Engineer: The target is ketosteroid isomerase from Erythrobacteraceae: MPETVRRAIKDLMAEYSHNLDAMEDAEKVVAIFTPDAVVDFSAVGFPAMNGEEEIRGFFAGLFPAMAGQFHDMANFRPASWDGEVAIGETYVIGMGQPKEGDLIHVQVKYRWECIETADGWRCRRFTLKPMMPA

The starting binder is a 93-residue miniprotein: QSSLSFLKKTIAEGMLDYFEKEIEDALNDDDDDDDDDDDDVDELRSLYSDADDIQKPLDSVDPSDSEELRELMVEIRRISRKFVEVKRRRRRR

Computed backbone of the complex, before any changes:
Amino acid sequence: MPETVRRAIKDLMAEYSHNLDAMEDAEKVVAIFTPDAVVDFSAVGFPAMNGEEEIRGFFAGLFPAMAGQFHDMANFRPASWDGEVAIGETYVIGMGQPKEGDLIHVQVKYRWECIETADGWRCRRFTLKPMMPA
Amino acid sequence: QSSLSFLKKTIAEGMLDYFEKEIEDALNDDDDDDDDDDDDVDELRSLYSDADDIQKPLDSVDPSDSEELRELMVEIRRISRKFVEVKRRRRRR
Repeated sequence: MPETVRRAIKDLMAEYSHNLDAMEDAEKVVAIFTPDAVVDFSAVGFPAMNGEEEIRGFFAGLFPAMAGQFHDMANFRPASWDGEVAIGETYVIGMGQPKEGDLIHVQVKYRWECIETADGWRCRRFTLKPMMPA
Repeated sequence: QSSLSFLKKTIAEGMLDYFEKEIEDALNDDDDDDDDDDDDVDELRSLYSDADDIQKPLDSVDPSDSEELRELMVEIRRISRKFVEVKRRRRRR
């Protein structure tokens, strides 16, 4: 993977975490993804989201439900490069305080499939892998 | 995990509200005749009715009833996918 591509997708993952934890505007999270992206959180019990409208709906539902969120990204590595599609992986420790209920902790690995668009690099497929046993 | 179950329900409520509003806006548009496909309008009305029918069951579901909550989430996703298909068909060619 070229160093410029590696840096671009790592920066895109960081921008996602900043926009997610700011909880100000679901559009800032949607902008991370391609219009037809798949965001598949099924490994942590949420349905897969297909395309920008479903992604928008999810985050528009999430932000009012949360008092705060914190996501820490570490151990980024390139997983695949074919000259067009960049796949990166990162460890994430996530915390979320719902307005109702106990603090939620997650320990996951992100896998992102990214492509370059006219507007820069975007994620087209986002999957999670739980890293701690139930 | 009870906190995750409450969060799933709250997210489902927000998603349903979002798509119900989007369908309503699509039905209330004063579009040109080129966008007035009777089958598309009928599908939008059916999707709006389906979304409205889910509101009460979703509002009253016990978050710990993971099977019922899952089934309601499946219906919300079915509605959202159908709505996206109608929006795609109504775009100019």

Where does it sit?

Analyst: The structures and binding outcomes here are all computed predictions, with no assay behind them. Binder helix 1 lies across target F46, F58, L62 and I104, while helix 3 runs past target P47, A48, E53 and E54. Each variant is compared with the template, the best design up to that point.

Engineer: What does L7->F/I11->V do in helix 1?

Analyst: It is predicted to strengthen binding greatly, and becomes the template. Binder L7 touches target F46 and I104; the larger F7 keeps both and adds L62 and M66. V11 retains target F46 and F58 but gives up L62, while binder R77 loses its hydrogen bond to target A48. The ring may fill this hydrophobic patch better, but neither replacement can be credited alone.

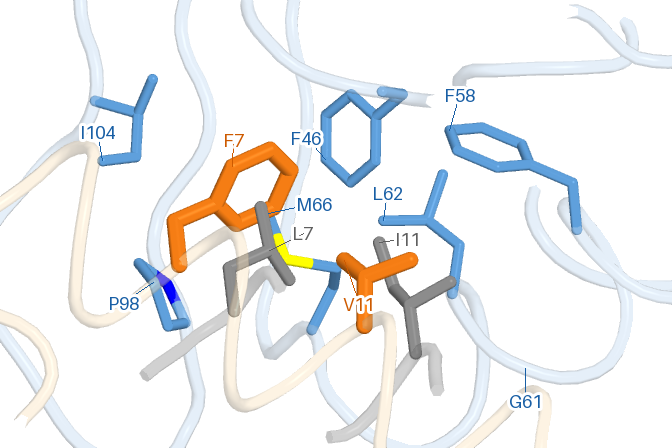
L7->F/I11->V near target F46, F58, L62, M66 and I104, with old side chains gray, new ones orange and target residues blue. Dashes in these pictures mark polar contacts in a single prediction; the text goes by what most predictions agree on, which may be fewer bonds.

Engineer: And R77->Q, in helix 3?

Analyst: Predicted affinity is higher, so Q77 is carried forward. Like the arginine, it rests on target P47, but it also meets E54 and restores the hydrogen bond to the A48 backbone. The shorter amide probably suits that distance better. Binder V74 also gains contact with P47, though binder K87 loses its salt bridge to target E53.

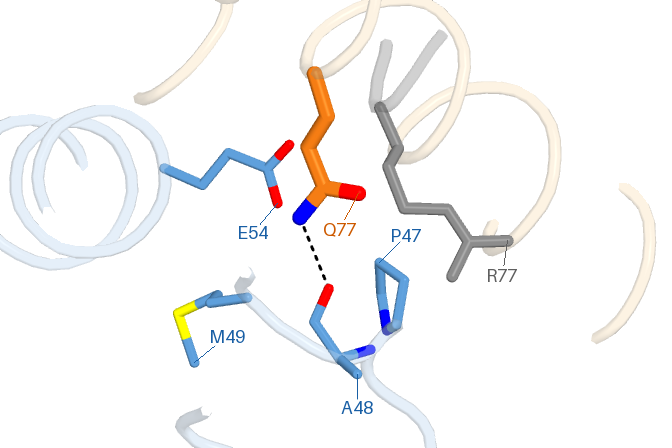
R77->Q beside target P47, A48, M49 and E54.

Engineer: What about F6->R, in helix 1?

Analyst: Predicted binding is essentially unchanged, and the template stays. Neither side chain has a lasting contact with the target, which may explain why such different chemistry passes unnoticed.

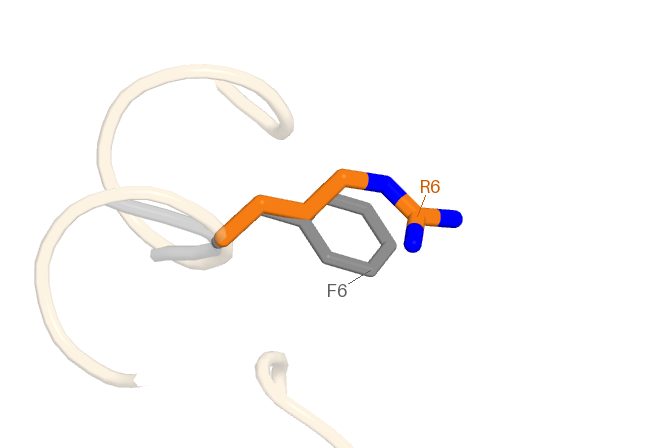
F6->R, with no target residue near enough to draw.

Engineer: How does K8->M fare, in the same helix?

Analyst: It is predicted to strengthen binding, and M8 joins the template. Both residues lie against target G45 and F46, so no new partner explains the gain. Methionine plausibly covers this nonpolar surface without bringing a charge to it.

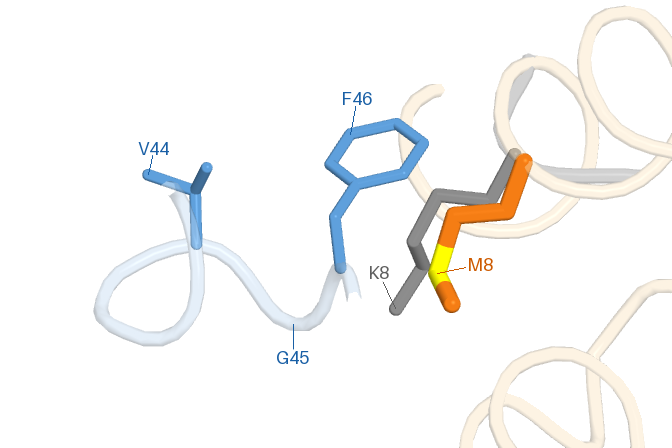
K8->M beside target V44, G45 and F46.

Engineer: What happens with Y18->L/V84->Q, one in each contacting helix?

Analyst: Predicted affinity is lower, so neither is kept. Binder Y18 spans target R56, G57 and A60, whereas leucine reaches only A60. Position 84 touches target E53 either way. Losing the flat ring over the exposed glycine is a plausible cause, but this variant cannot separate the two replacements.

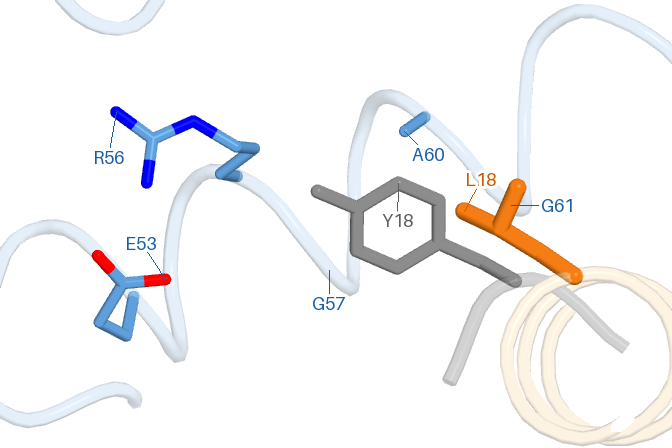
Y18->L near target R56, G57 and A60.

Engineer: And V11->T?

Analyst: This is predicted to weaken binding, and valine stays. Threonine has nearly the same shape and touches the same target rings, F46 and F58. The likely cost is a hydroxyl placed in a hydrophobic spot with little to replace its hydrogen bonds to water.

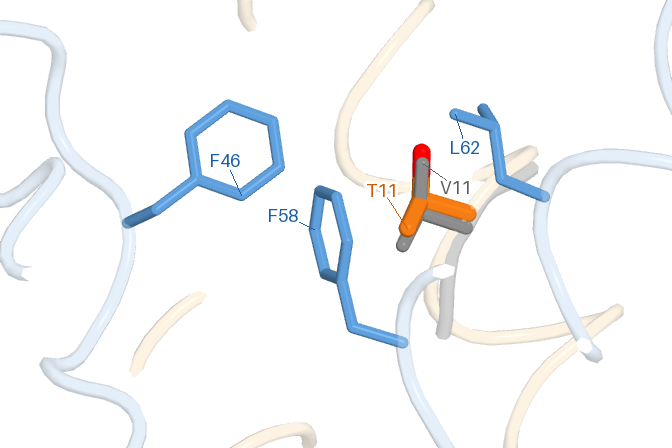
V11->T beside target F46, F58 and L62.

Engineer: What does M73->Y do in helix 3?

Analyst: It lowers predicted affinity and is dropped. Tyrosine meets target F46 and P47 just as methionine does, but P47 loses binder Q77 and gains binder M8. The rigid ring may disturb the fit around that loop.

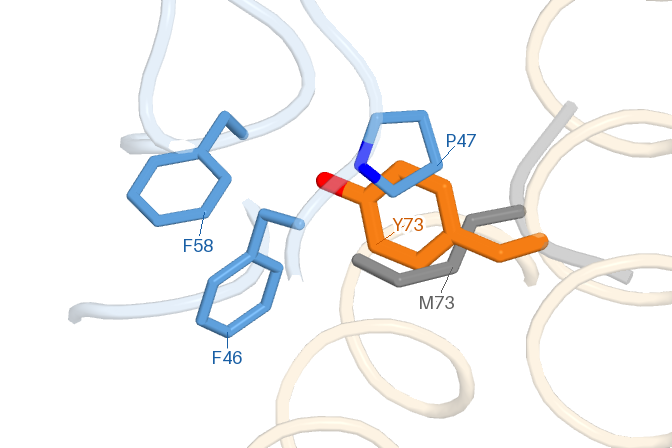
M73->Y beside target F46, P47 and F58.

Engineer: How about L4->Y/D65->N, in helix 1 and a binder loop?

Analyst: Predicted affinity holds about level, so the template stands. Binder L4 touches target V44; tyrosine keeps that, hydrogen bonds to its backbone and reaches I104. Binder S3 gains a hydrogen bond to target D102, and binder F6 meets target E100. Position 65 has no persistent target contact in either form. The extra contacts bring no evident benefit.

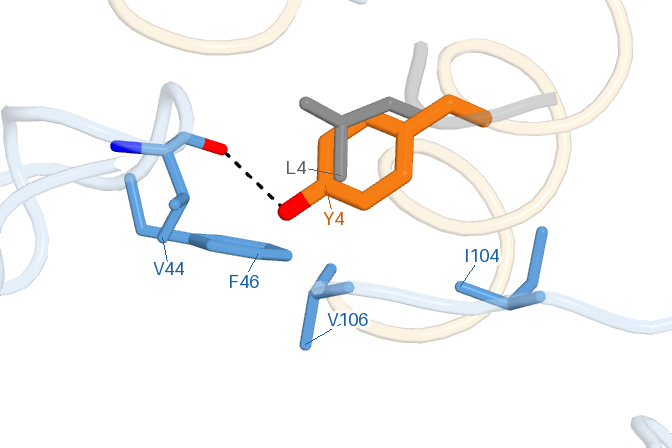
L4->Y near target V44, F46, I104 and V106.

Engineer: And E43->K, in helix 2?

Analyst: The binding prediction hardly moves, and E43 remains. Neither residue engages the target, so the charge reversal presumably goes unfelt.

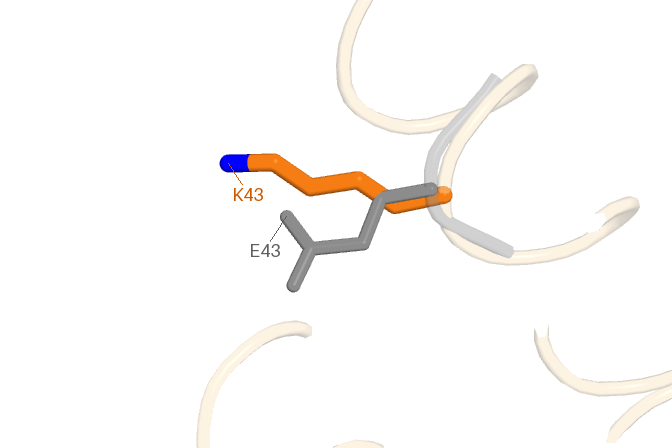
E43->K, with no target residue within drawing range.

Engineer: What comes of M73->V?

Analyst: Binding is predicted to weaken, so methionine is retained. Valine still touches target F46 and P47, but binder F7 loses F46 and binder Q77 loses P47, while binder M15 picks up F46. A short, branched side chain may force its neighbours to settle differently.

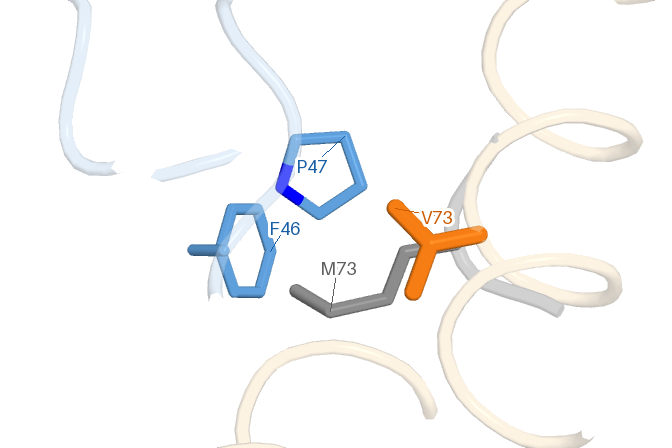
M73->V beside target F46 and P47.

Engineer: What about L4->Y alone?

Analyst: Predicted affinity is about the same, and leucine stays. Tyrosine again adds a hydrogen bond to the backbone of target V44, and binder S3 bonds to target D102, while binder R70 leaves target P47. Such peripheral hydrogen bonds may simply replace ones made with water.

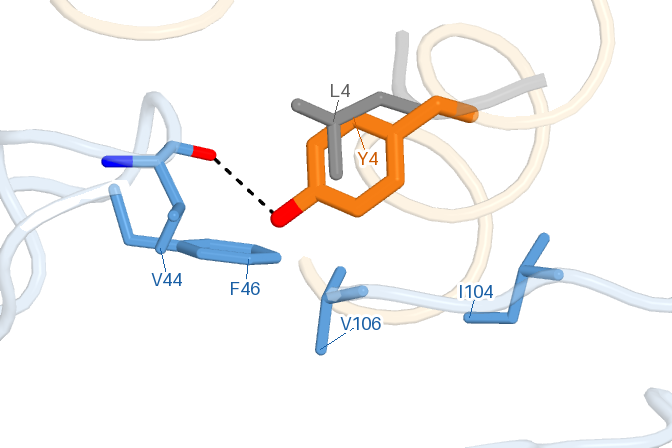
L4->Y on its own, near target V44, F46, I104 and V106.

Engineer: And E85->A, in helix 3?

Analyst: It makes no real difference to predicted binding and is not adopted. Glutamate has no regular partner on the target, and neither does alanine.

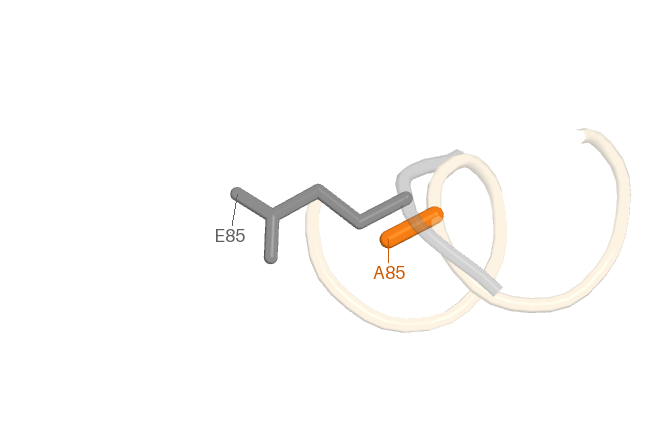
E85->A, with no target residue close enough to show.

Engineer: What does S80->P do in that helix?

Analyst: Predicted binding stays much as it is, as does the template. Serine only grazes target E53 and E54, while proline settles against E53. Binder R70 loses target P47, and binder Q77 loses target E54. Proline usually strains a helix, and the contacts do not show why it is tolerated here.

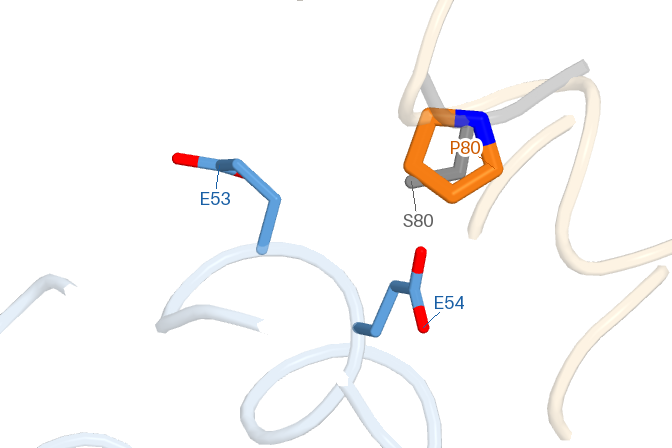
S80->P beside target E53 and E54.

Engineer: How does M8->F turn out?

Analyst: Predicted affinity falls, so M8 is kept. The ring adds target V44 and F58 to methionine's G45 and F46, and binder M15 gains target F46 and G57. However, binder F7 and V11 both lose F46. The bulkier residue seems to win its contacts at its neighbours' expense.

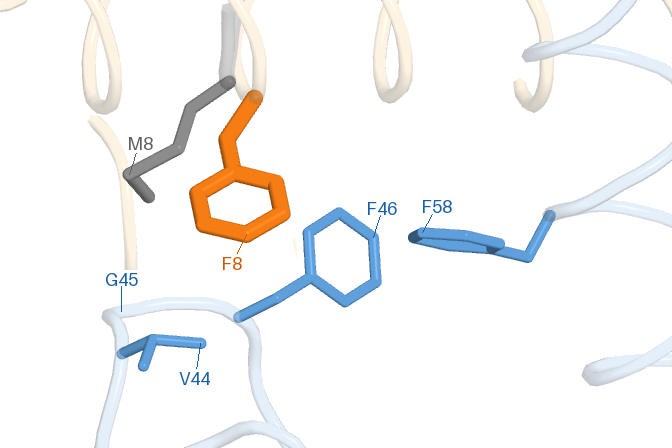
M8->F among target V44, G45, F46 and F58.

Engineer: And V74->D, in helix 3?

Analyst: It is predicted to weaken binding sharply, and is discarded. Valine sits against target P47, which aspartate only brushes, and binder Q77 loses target E54. A carboxylate is probably a poor cover for the nonpolar proline ring, and aspartate also tends to destabilize helices.

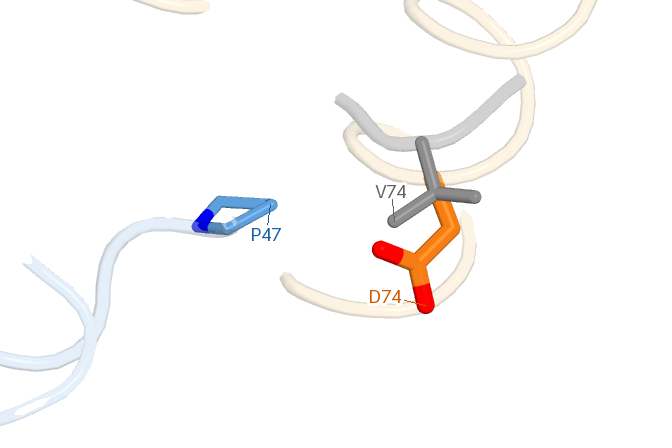
V74->D beside target P47.

Engineer: What about F19->H, in helix 1?

Analyst: Predicted affinity is little changed, and F19 stays. Phenylalanine rests on target G57, while histidine scarcely reaches it, suggesting that this contact contributes little.

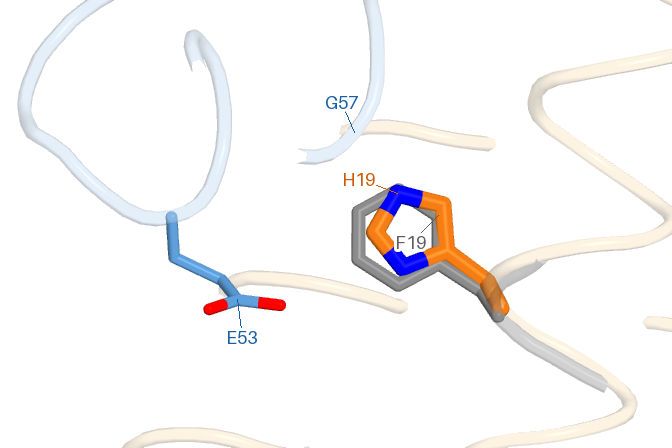
F19->H near target E53 and G57.

Engineer: What happens with M73->A?

Analyst: Predicted affinity is far lower, and the template keeps M73. Alanine retains target P47 but cannot reach F46, probably leaving a gap. Since tyrosine and valine also fare worse, this position appears to need both length and flexibility.

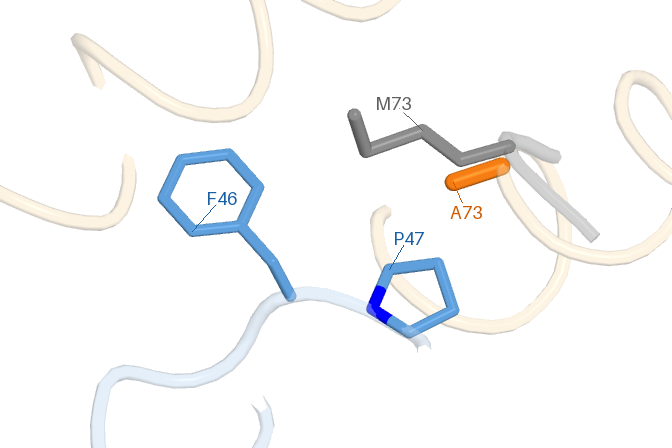
M73->A beside target F46 and P47.

Engineer: And R81->D, in helix 3?

Analyst: Predicted binding is roughly unaffected, so arginine remains. Its salt bridge with target E54 gives way to an aspartate touching that same acid. Like charges should repel, and the contacts do not explain the indifference, though water may screen the pair.

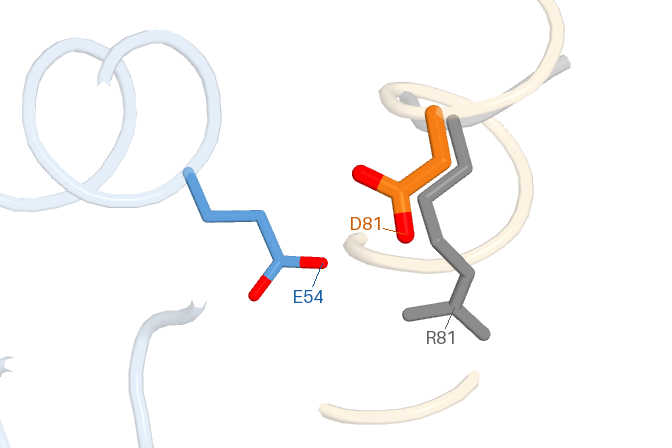
R81->D beside target E54.

Engineer: Which design is best overall?

Analyst: The one carrying L7->F/K8->M/I11->V/R77->Q. Its predicted affinity is far higher than the starting binder's, and its interface is modelled with confidence.

Its sequence is: QSSLSFFMKTVAEGMLDYFEKEIEDALNDDDDDDDDDDDDVDELRSLYSDADDIQKPLDSVDPSDSEELRELMVEIQRISRKFVEVKRRRRRR

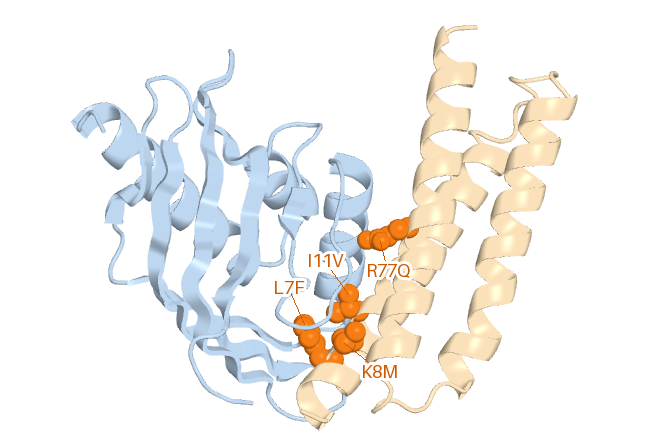
The final complex, with the target pale blue, the binder pale orange and side chains that differ from the start as orange spheres.

Engineer: So what does this target want from a binder?

Analyst: The predictions favor a well-fitted hydrophobic surface around target F46, P47 and F58. In binder helix 1, that means F7 reaching toward target L62, M66 and I104, paired with a small nonpolar V11, and a flexible, uncharged M8 over target G45 and F46. Binder Y18 across target G57 looks worth keeping, though the evidence comes from a paired replacement. In helix 3, they favor a long, flexible M73 against target F46 and P47, a nonpolar V74 on P47, and Q77 bonding to the A48 backbone.

They disfavor a hydroxyl at binder position 11, aspartate at 74, aromatic rings at 8 or 73, and short side chains at 73. Peripheral hydrogen bonds, the salt bridge to target E54 and charges away from the interface appear to matter little for predicted affinity.